Target, a DUF1963 domain-containing protein from Pseudomonas: MSTQAETLWNQLCADAGVDPQQRMAARRAILASTEALDANVYRPDDNDPDAEELDMGDAKVLFLGPFEAPVEWDAAEREEFFDDADPALFFNARLEAEAEPGTPAFFVPEVGDFLAVMDAGKIQMYFLHDWREDNDGCTCVLIRDDIQL

Starting design, a 71-residue minibinder: SDEEIQKVLEEYKDKDRAVRFYKVALYLLGGGEGLSPEQKLFIYFNIKFFLKDNPDASDSEVIEFIKELIQ

Predicted starting complex, target first:
Amino acid sequence: MSTQAETLWNQLCADAGVDPQQRMAARRAILASTEALDANVYRPDDNDPDAEELDMGDAKVLFLGPFEAPVEWDAAEREEFFDDADPALFFNARLEAEAEPGTPAFFVPEVGDFLAVMDAGKIQMYFLHDWREDNDGCTCVLIRDDIQL
Amino acid sequence: SDEEIQKVLEEYKDKDRAVRFYKVALYLLGGGEGLSPEQKLFIYFNIKFFLKDNPDASDSEVIEFIKELIQ
């Protein structure tokens, strides 16, 4: 990793309040994991819905299991988070862009991104509902979207 | 028709292969009218991943995949 890439990475980690060495180790573990699935991230733009220009690039997704609301949430907090979506479609996952930091193809996830995930030979679409950084990686809450043509 | 598909491929010949065949899929679906953005993304990414898994697929093989995908 170049000096410019190290500077960017250190700044990203500082902005998130995480240790850059620990976070990089977590990134490398997810990218190397045989349990991680191949994915691609798409960032919608209401002004130009053409798929080509809004393809953010390749990623790895490590599913951690169904999302379970924290026990301390009250009914209003659960309703606000899930809205009118089926809670059974919510999953915890770790997400890493495959491009190296400091390259033009590198990206950071955003709420509202769509994910195309290759699972058992089929594309399964997900919506990125929430995410946070910690020393163990970028942890997302993904909503499964069962597309019909 | 096969002739119109080739016209679409020629029109987008300077684009990435996944984009070219995505445009073919839209043509086969009447230009994509009535498709939601999510349906368009689903089509695009199915083509992109098919090409990644089958880098030596002929144009005819990709077109057959598209026809099965959208039927």
């Amino acid at each position: 990793m170049s000096t410019q890439a190290e500077t960017l990475w250190n700044q990203l980690c500082a902005d998130a309040g995480v240790d850059p060495q620990q976070r990089m180790a977590a990134r490398r573990a997810i990218l190397a994991s045989t349990e991680a699935l191949d994915a691609n991230v798409y960032r919608p733009d209401d002004n130009d819905p053409d798929a080509e220009e809004l393809d953010m690039g390749d990623a790895k997704v490590l599913f951690l299991g169904p999302f379970e609301a924290p026990v301390e949430w009250d009914a209003a907090e659960r309703e606000e988070f899930f809205d009118d979506a089926d809670p059974a479609l919510f999953f915890n996952a770790r997400l890493e862009a495959e491009a190296e930091p400091g390259t033009p193809a590198f990206f950071v996830p955003e709420v509202g991104d769509f994910l195309a995930v290759m699972d058992a030979g089929k594309i399964q679409m997900y919506f990125l509902h929430d995410w946070r950084e910690d020393n163990d990686g970028c942890t997302c809450v993904l909503i499964r979207d069962d597309i019909q043509l | 028709s096969d002739e119109e598909i080739q016209k679409v491929l020629e029109e987008y010949k300077d684009k990435d292969r996944a984009v070219r065949f995505y445009k073919v899929a839209l043509y086969l679906l009447g230009g994509g009218e009535g498709l939601s953005p999510e349906q368009k993304l689903f089509i695009y990414f199915n083509i992109k991943f098919f090409l990644k898994d089958n880098p030596d697929a002929s144009d005819s093989e990709v077109i057959e995949f598209i026809k099965e995908l959208i039927q």

The site lay across the target's strands, where Y42, F114, A116, M118, I123 and M125 formed a largely hydrophobic surface beside polar N40 and acidic D38, D55 and D58. Target loops added D50 to E53 and I147 to L149. The binder engaged mainly through helix 3.

All structures and effects were computed, with outcomes judged from interface scores, and none was measured experimentally. Each candidate was built on the baseline, the best design at that point.

## Candidate 1: Y44A

Binder Y44, in helix 3, hydrogen-bonded to target D55. Predicted affinity fell when it became alanine. A44 made no lasting contact, and binder K48 lost its hydrogen bond to target N40. A methyl group was probably too short to reach the target.

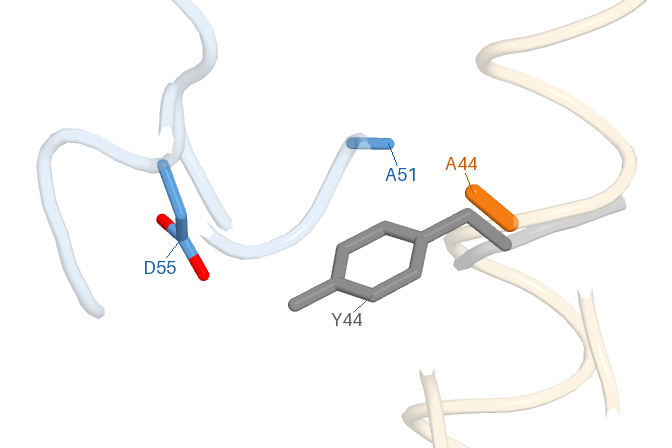
Y44A near target A51 and D55, with the old side chain gray, the new one orange and target residues blue. These views use one predicted model apiece and draw its polar contacts as dashes; the text counts only contacts that most of the models share.

## Candidate 2: F45W

Binder F45, midway along helix 3, lay against target N40, Y42, D55 and A116. Tryptophan was computed to be strongly unfavorable. It kept all of these but D55, while binder K48 lost its bond to target N40 and binder F49 left target A39 and N40. The larger ring may have crowded its neighbors.

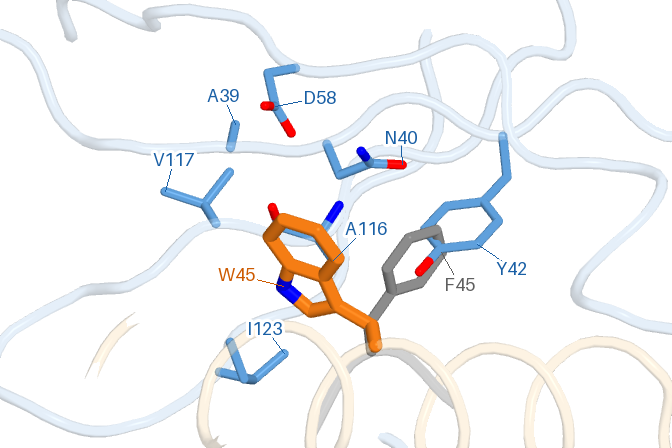
F45W among target A39, N40, Y42 and A116.

## Candidate 3: F49W

One turn along, binder F49 covered target D38, A39, N40, M118 and I123. With tryptophan, predicted affinity was essentially unchanged, and the baseline stayed. W49 held target D38, M118 and I123, though binder K48 lost its hydrogen bond and binder K52 its salt bridge. A broad aromatic face apparently sufficed here.

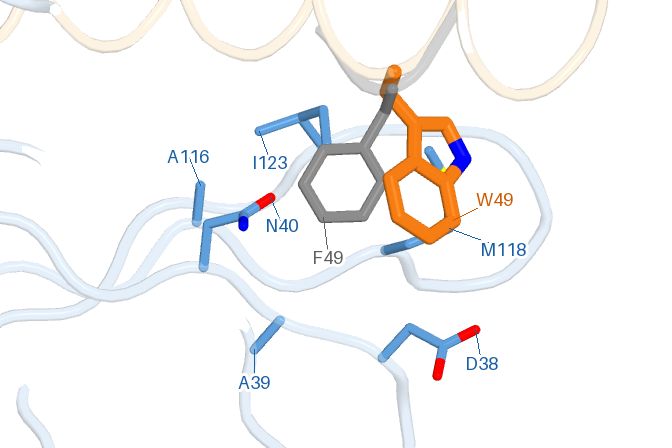
F49W beside target D38, M118 and I123.

## Candidate 4: Y22M/I43T/Y44L/K48N

Binder Y22, in helix 2, had no stable partner. Binder I43 touched target L149, while binder Y44 and K48 both bonded to target D55, the lysine also to N40. This candidate was far less likely to bind, by the model. It could not be placed reliably, so its contacts were unknown. Removing several polar interactions together may have contributed.

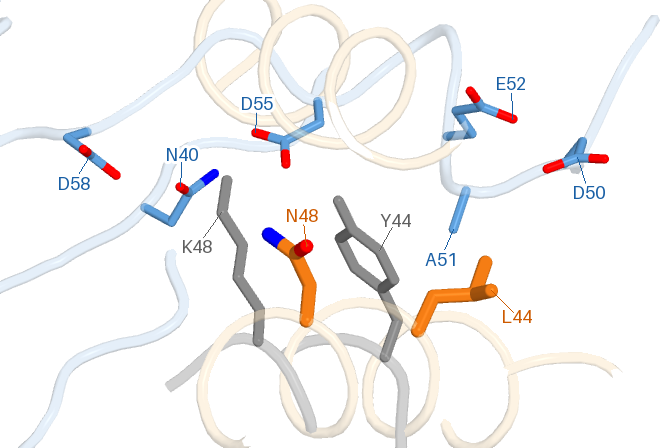
Y44L/K48N, laid onto the earlier design's pose, near target N40, D55 and D58.

## Candidate 5: E38F

Binder E38, early in helix 3, rested on target F114. Phenylalanine there was markedly inferior by the score. F38 kept that contact, and both it and binder Q39 reached target I147. The added contacts did not explain the drop.

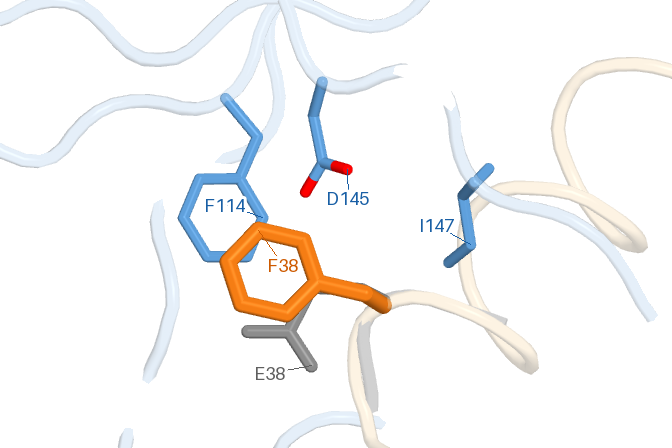
E38F with target F114, D145 and I147.

## Candidate 6: V19Y/L41K/N46S/L69Q

Binder V19 (helix 2) met target E52, and binder L41 (helix 3) met target Y42 and F114. Binder N46 touched target I123, and binder L69 (helix 4) grazed target L149. Together, the substitutions were expected to hurt badly. Y19 and Q69 kept the old contacts, but K41 lost target F114 and S46 only skimmed I123. A charge beside hydrophobic surface and thinner packing were possible causes, neither tested alone.

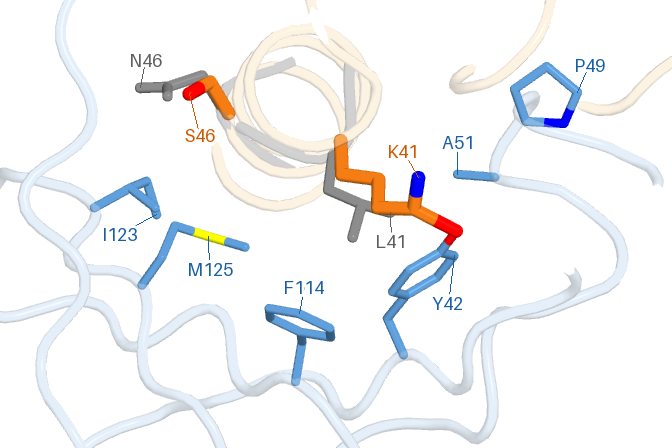
L41K/N46S near target Y42, F114 and I123.

## Candidate 7: E38Q/F42Y/F45Y/F49E

Binder F42 nestled among target I123, M125, I147 and L149. Binder E38 touched target F114, and binder F45 and F49 covered the strands around target N40. The combination was computed to be unfavorable. Binder Q38 and Y42 retained their partners, and Y45 traded target D55 for I123, but E49 reached only target M118. Replacing a ring with a carboxylate near acidic target D38 was a plausible cost.

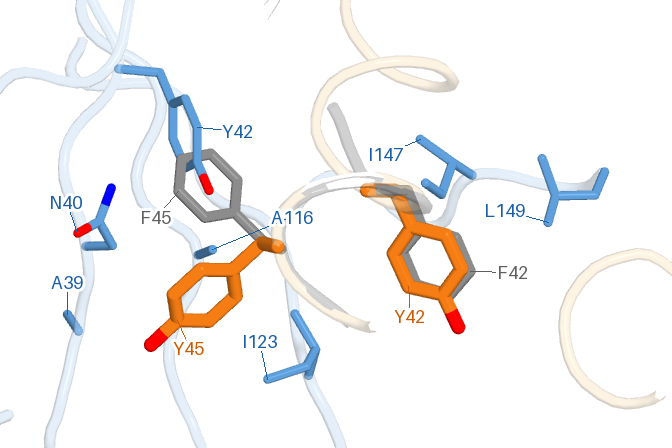
F45Y/F42Y against target N40, Y42, I123 and I147.

## Candidate 8: K15A/Y22F/E38R/F45R

Binder loop residue K15 brushed target E52, and binder Y22 had no regular contact. Binder E38 lay on target F114, and binder F45 on target N40, Y42, D55 and A116. Predicted affinity fell steeply, and no dependable binding arrangement emerged. Arginine may have suited the ring's site at 45 poorly, though its effect was not isolated.

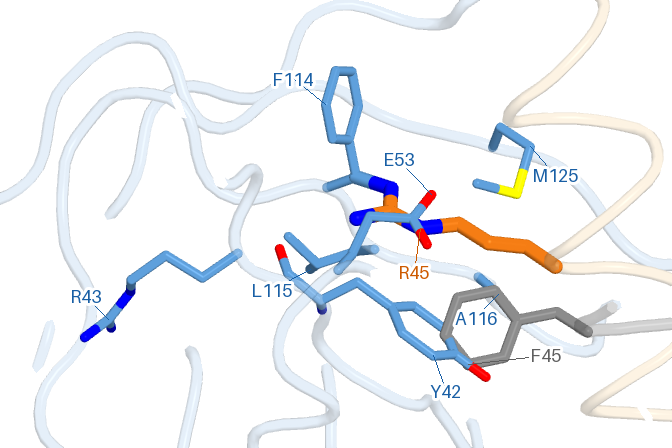
F45R with target Y42, F114, A116 and M125.

## Candidate 9: E38Q

Binder E38, against target F114, was changed alone to its neutral amide. The substitution was expected to help, and this candidate became the baseline. Q38 still touched F114, so the contacts offered no clear explanation. Removing a negative charge facing an acidic target may have eased repulsion.

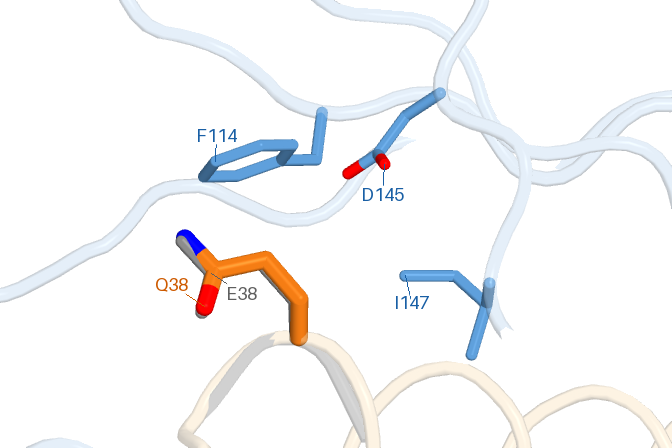
E38Q beside target F114, D145 and I147.

## Candidate 10: K23R/Q38F/Y44H/F49S

Binder K23, in helix 2, grazed target D50, and binder Q38 met target F114. Binder Y44 engaged target A51 and D55, and binder F49 the patch around target M118. The candidate was far inferior by the score. The binder shifted, with R23 pairing with target E52, F38 spreading toward target F127 and H44 bonding to target Y42. S49 scarcely reached the surface. F38 had been costly earlier, and losing the ring at 49 probably added to that.

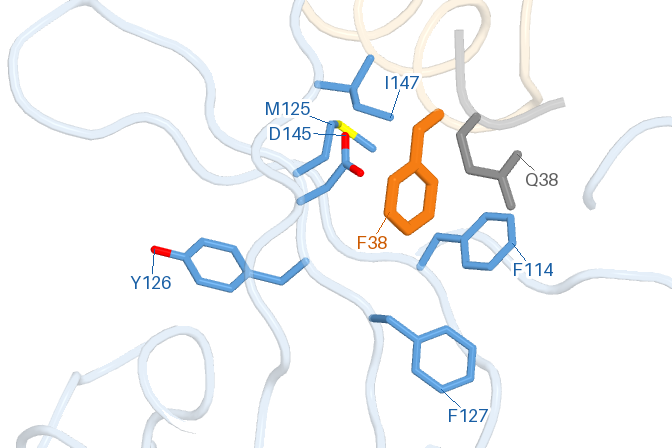
Q38F among target F114, M125, Y126, F127 and D145.

## Candidate 11: F45Y

In this baseline, binder F45 contacted target N40, Y42 and A116. Adding a hydroxyl left predicted affinity about level, and it was not kept. Y45 preserved the packing and hydrogen-bonded to target D55, while binder Y44 lost its own bond to D55. The gain and loss may have cancelled.

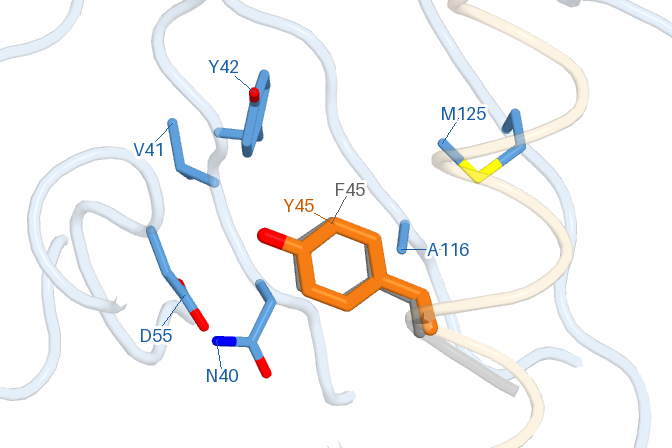
F45Y with target N40, Y42, D55 and A116.

## Candidate 12: F49L

Leucine replaced binder F49, which spanned target D38, A39, N40, M118 and I123. By the model, the result was much less likely to bind. L49 reached only target M118 and I123, and binder Y44 and K52 lost their links to target D55 and D58, respectively. Since tryptophan had been tolerated, the position seemed to need a large, flat ring as well as hydrophobicity.

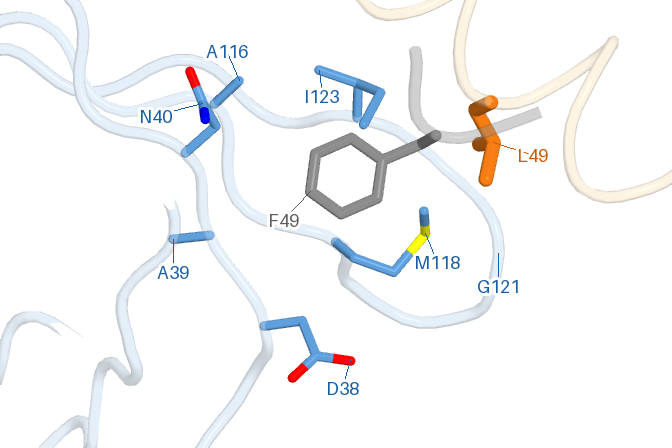
F49L near target D38, N40, M118 and I123.

## Candidate 13: K23G/L41I/F45L/L69F

Binder K23 and L69 lightly touched target D50 and L149, respectively. Binder L41 lay on target Y42 and F114, and binder F45 on target N40, Y42 and A116. The set was computed to be highly unfavorable. I41 added target M125 and F69 settled on target L149, but G23 lost contact and L45 kept only target Y42. The missing ring at 45 was one suspect, and a helix-loosening glycine another.

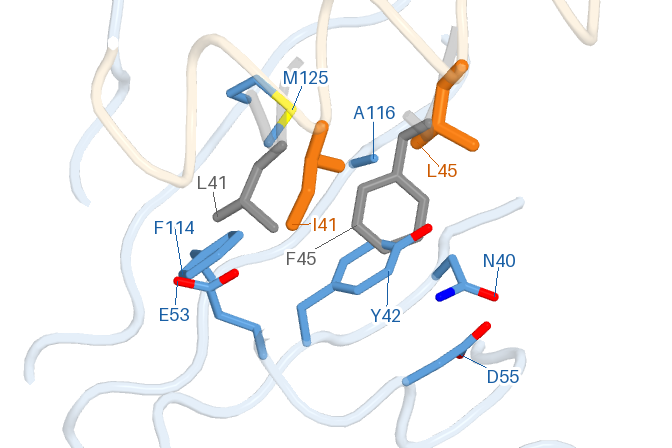
F45L/L41I against target N40, Y42, F114 and M125.

## Candidate 14: L69Y

Binder L69 only just reached target L149 from helix 4. Tyrosine in its place was expected to hurt. Y69 pressed more fully against L149, so the contacts did not account for the result.

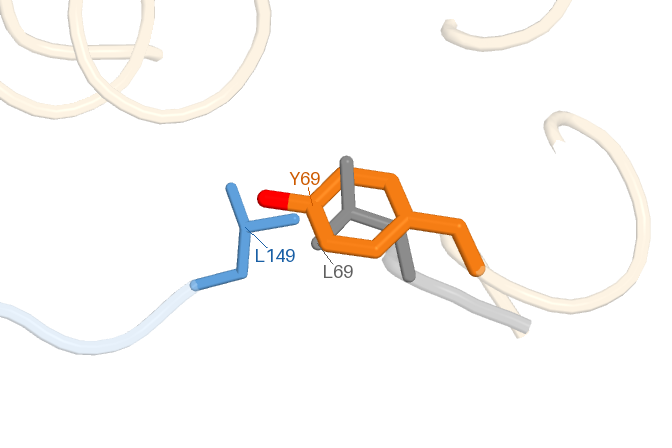
L69Y beside target L149.

## Candidate 15: F42K

Lysine replaced binder F42 amid target I123, M125, I147 and L149. Predicted affinity fell. K42 hydrogen-bonded to the backbone of target I147 but gave up packing on I123 and I147, and binder Q39 slipped off target L149. The new bond probably could not repay putting a charge in a hydrophobic patch.

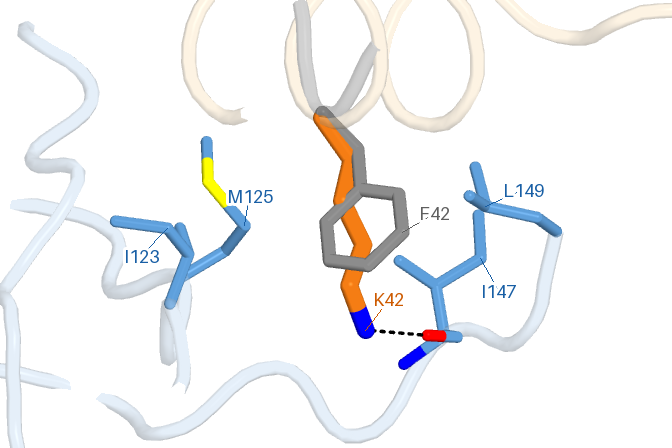
F42K among target I123, M125, I147 and L149.

## Candidate 16: L41A

Binder L41, resting on target Y42 and F114, was shortened to alanine. This candidate was superior by the score and became the baseline, carrying Q38 with it. A41 touched only target Y42. Binder Y22 reached target D50 and binder K48 gained a salt bridge to target D58, although binder Y44 lost its hydrogen bond to D55. A smaller side chain may have let the helix settle more comfortably.

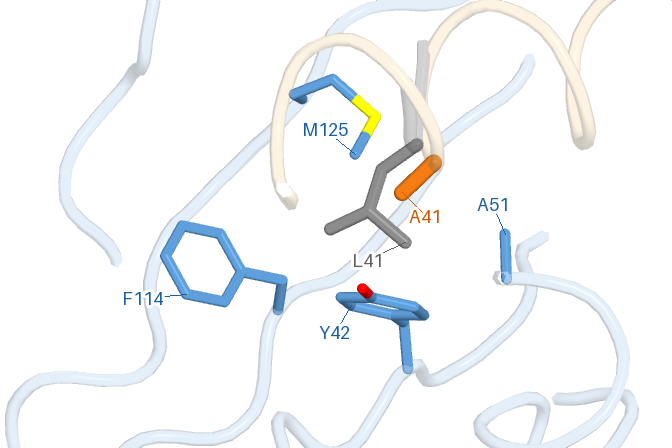
L41A near target Y42 and F114.

## Candidate 17: D2E/Y12N/Y44R/F45Y

Binder D2 and Y12, in helix 1, made no persistent target contact. Binder Y44 lay along target A51, E52 and D55, and binder F45 on target N40, Y42, D55 and A116. Predicted affinity rose, and all these substitutions were kept.

The binder shifted. R44 leaned on target Y42 and hydrogen-bonded to the backbone of target E53, while Y45 bonded to that of target A39. Binder Y22 gained a bond to target E52, and binder P37 met target E53 and F114. E2 and N12 stayed off the interface. The backbone bonds and a positive charge near the acidic loop may have helped, but no single substitution could be credited, and F45Y alone had been neutral.

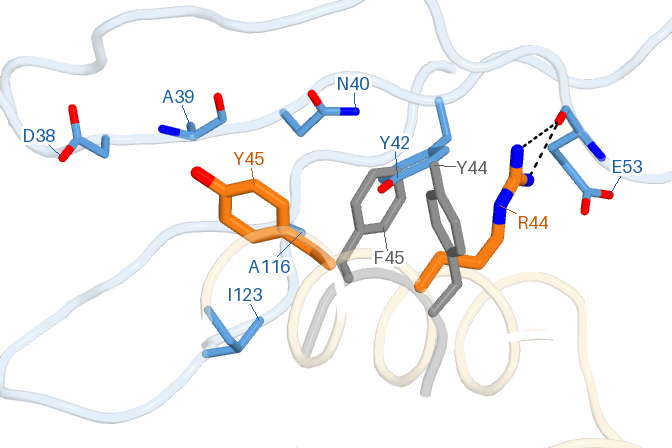
F45Y/Y44R with target A39, N40, Y42 and E53.

## The resulting design

Candidate 17 was the best overall, carrying D2E/Y12N/E38Q/L41A/Y44R/F45Y. Its interface was predicted with confidence, and by the model it was far more likely to bind than the start.

Final sequence: SEEEIQKVLEENKDKDRAVRFYKVALYLLGGGEGLSPQQKAFIRYNIKFFLKDNPDASDSEVIEFIKELIQ

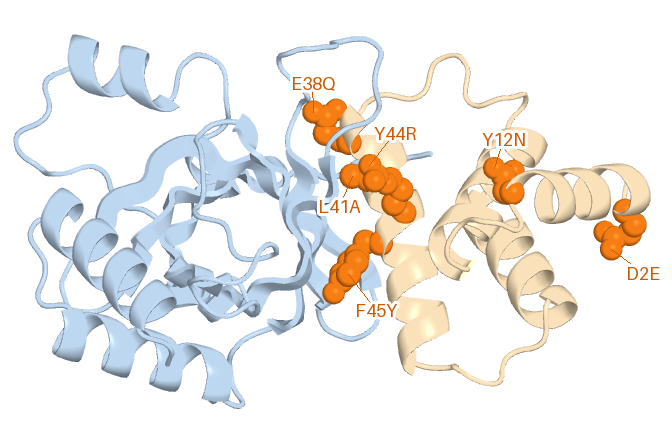
The whole final complex, with the target pale blue, the binder pale orange and side chains that differ from the start as orange spheres.

## What the target wanted

The predictions favored a helix presenting aromatic rings at binder positions 42, 45 and 49. Phenylalanine suited 42, against target I123, M125, I147 and L149. Position 45 accepted phenylalanine or tyrosine, and 49 phenylalanine or tryptophan. Beside this core, they favored neutral glutamine at 38 and small alanine at 41. Long side chains capable of hydrogen bonding served the acidic edge: tyrosine or, in combination, arginine at 44, and lysine at 48 facing target N40, D55 and D58.

The predictions argued against lysine at 42, alanine at 44, tryptophan at 45 and leucine at 49. They also disfavored phenylalanine at 38 and tyrosine at 69, where added contact came with lower predicted affinity.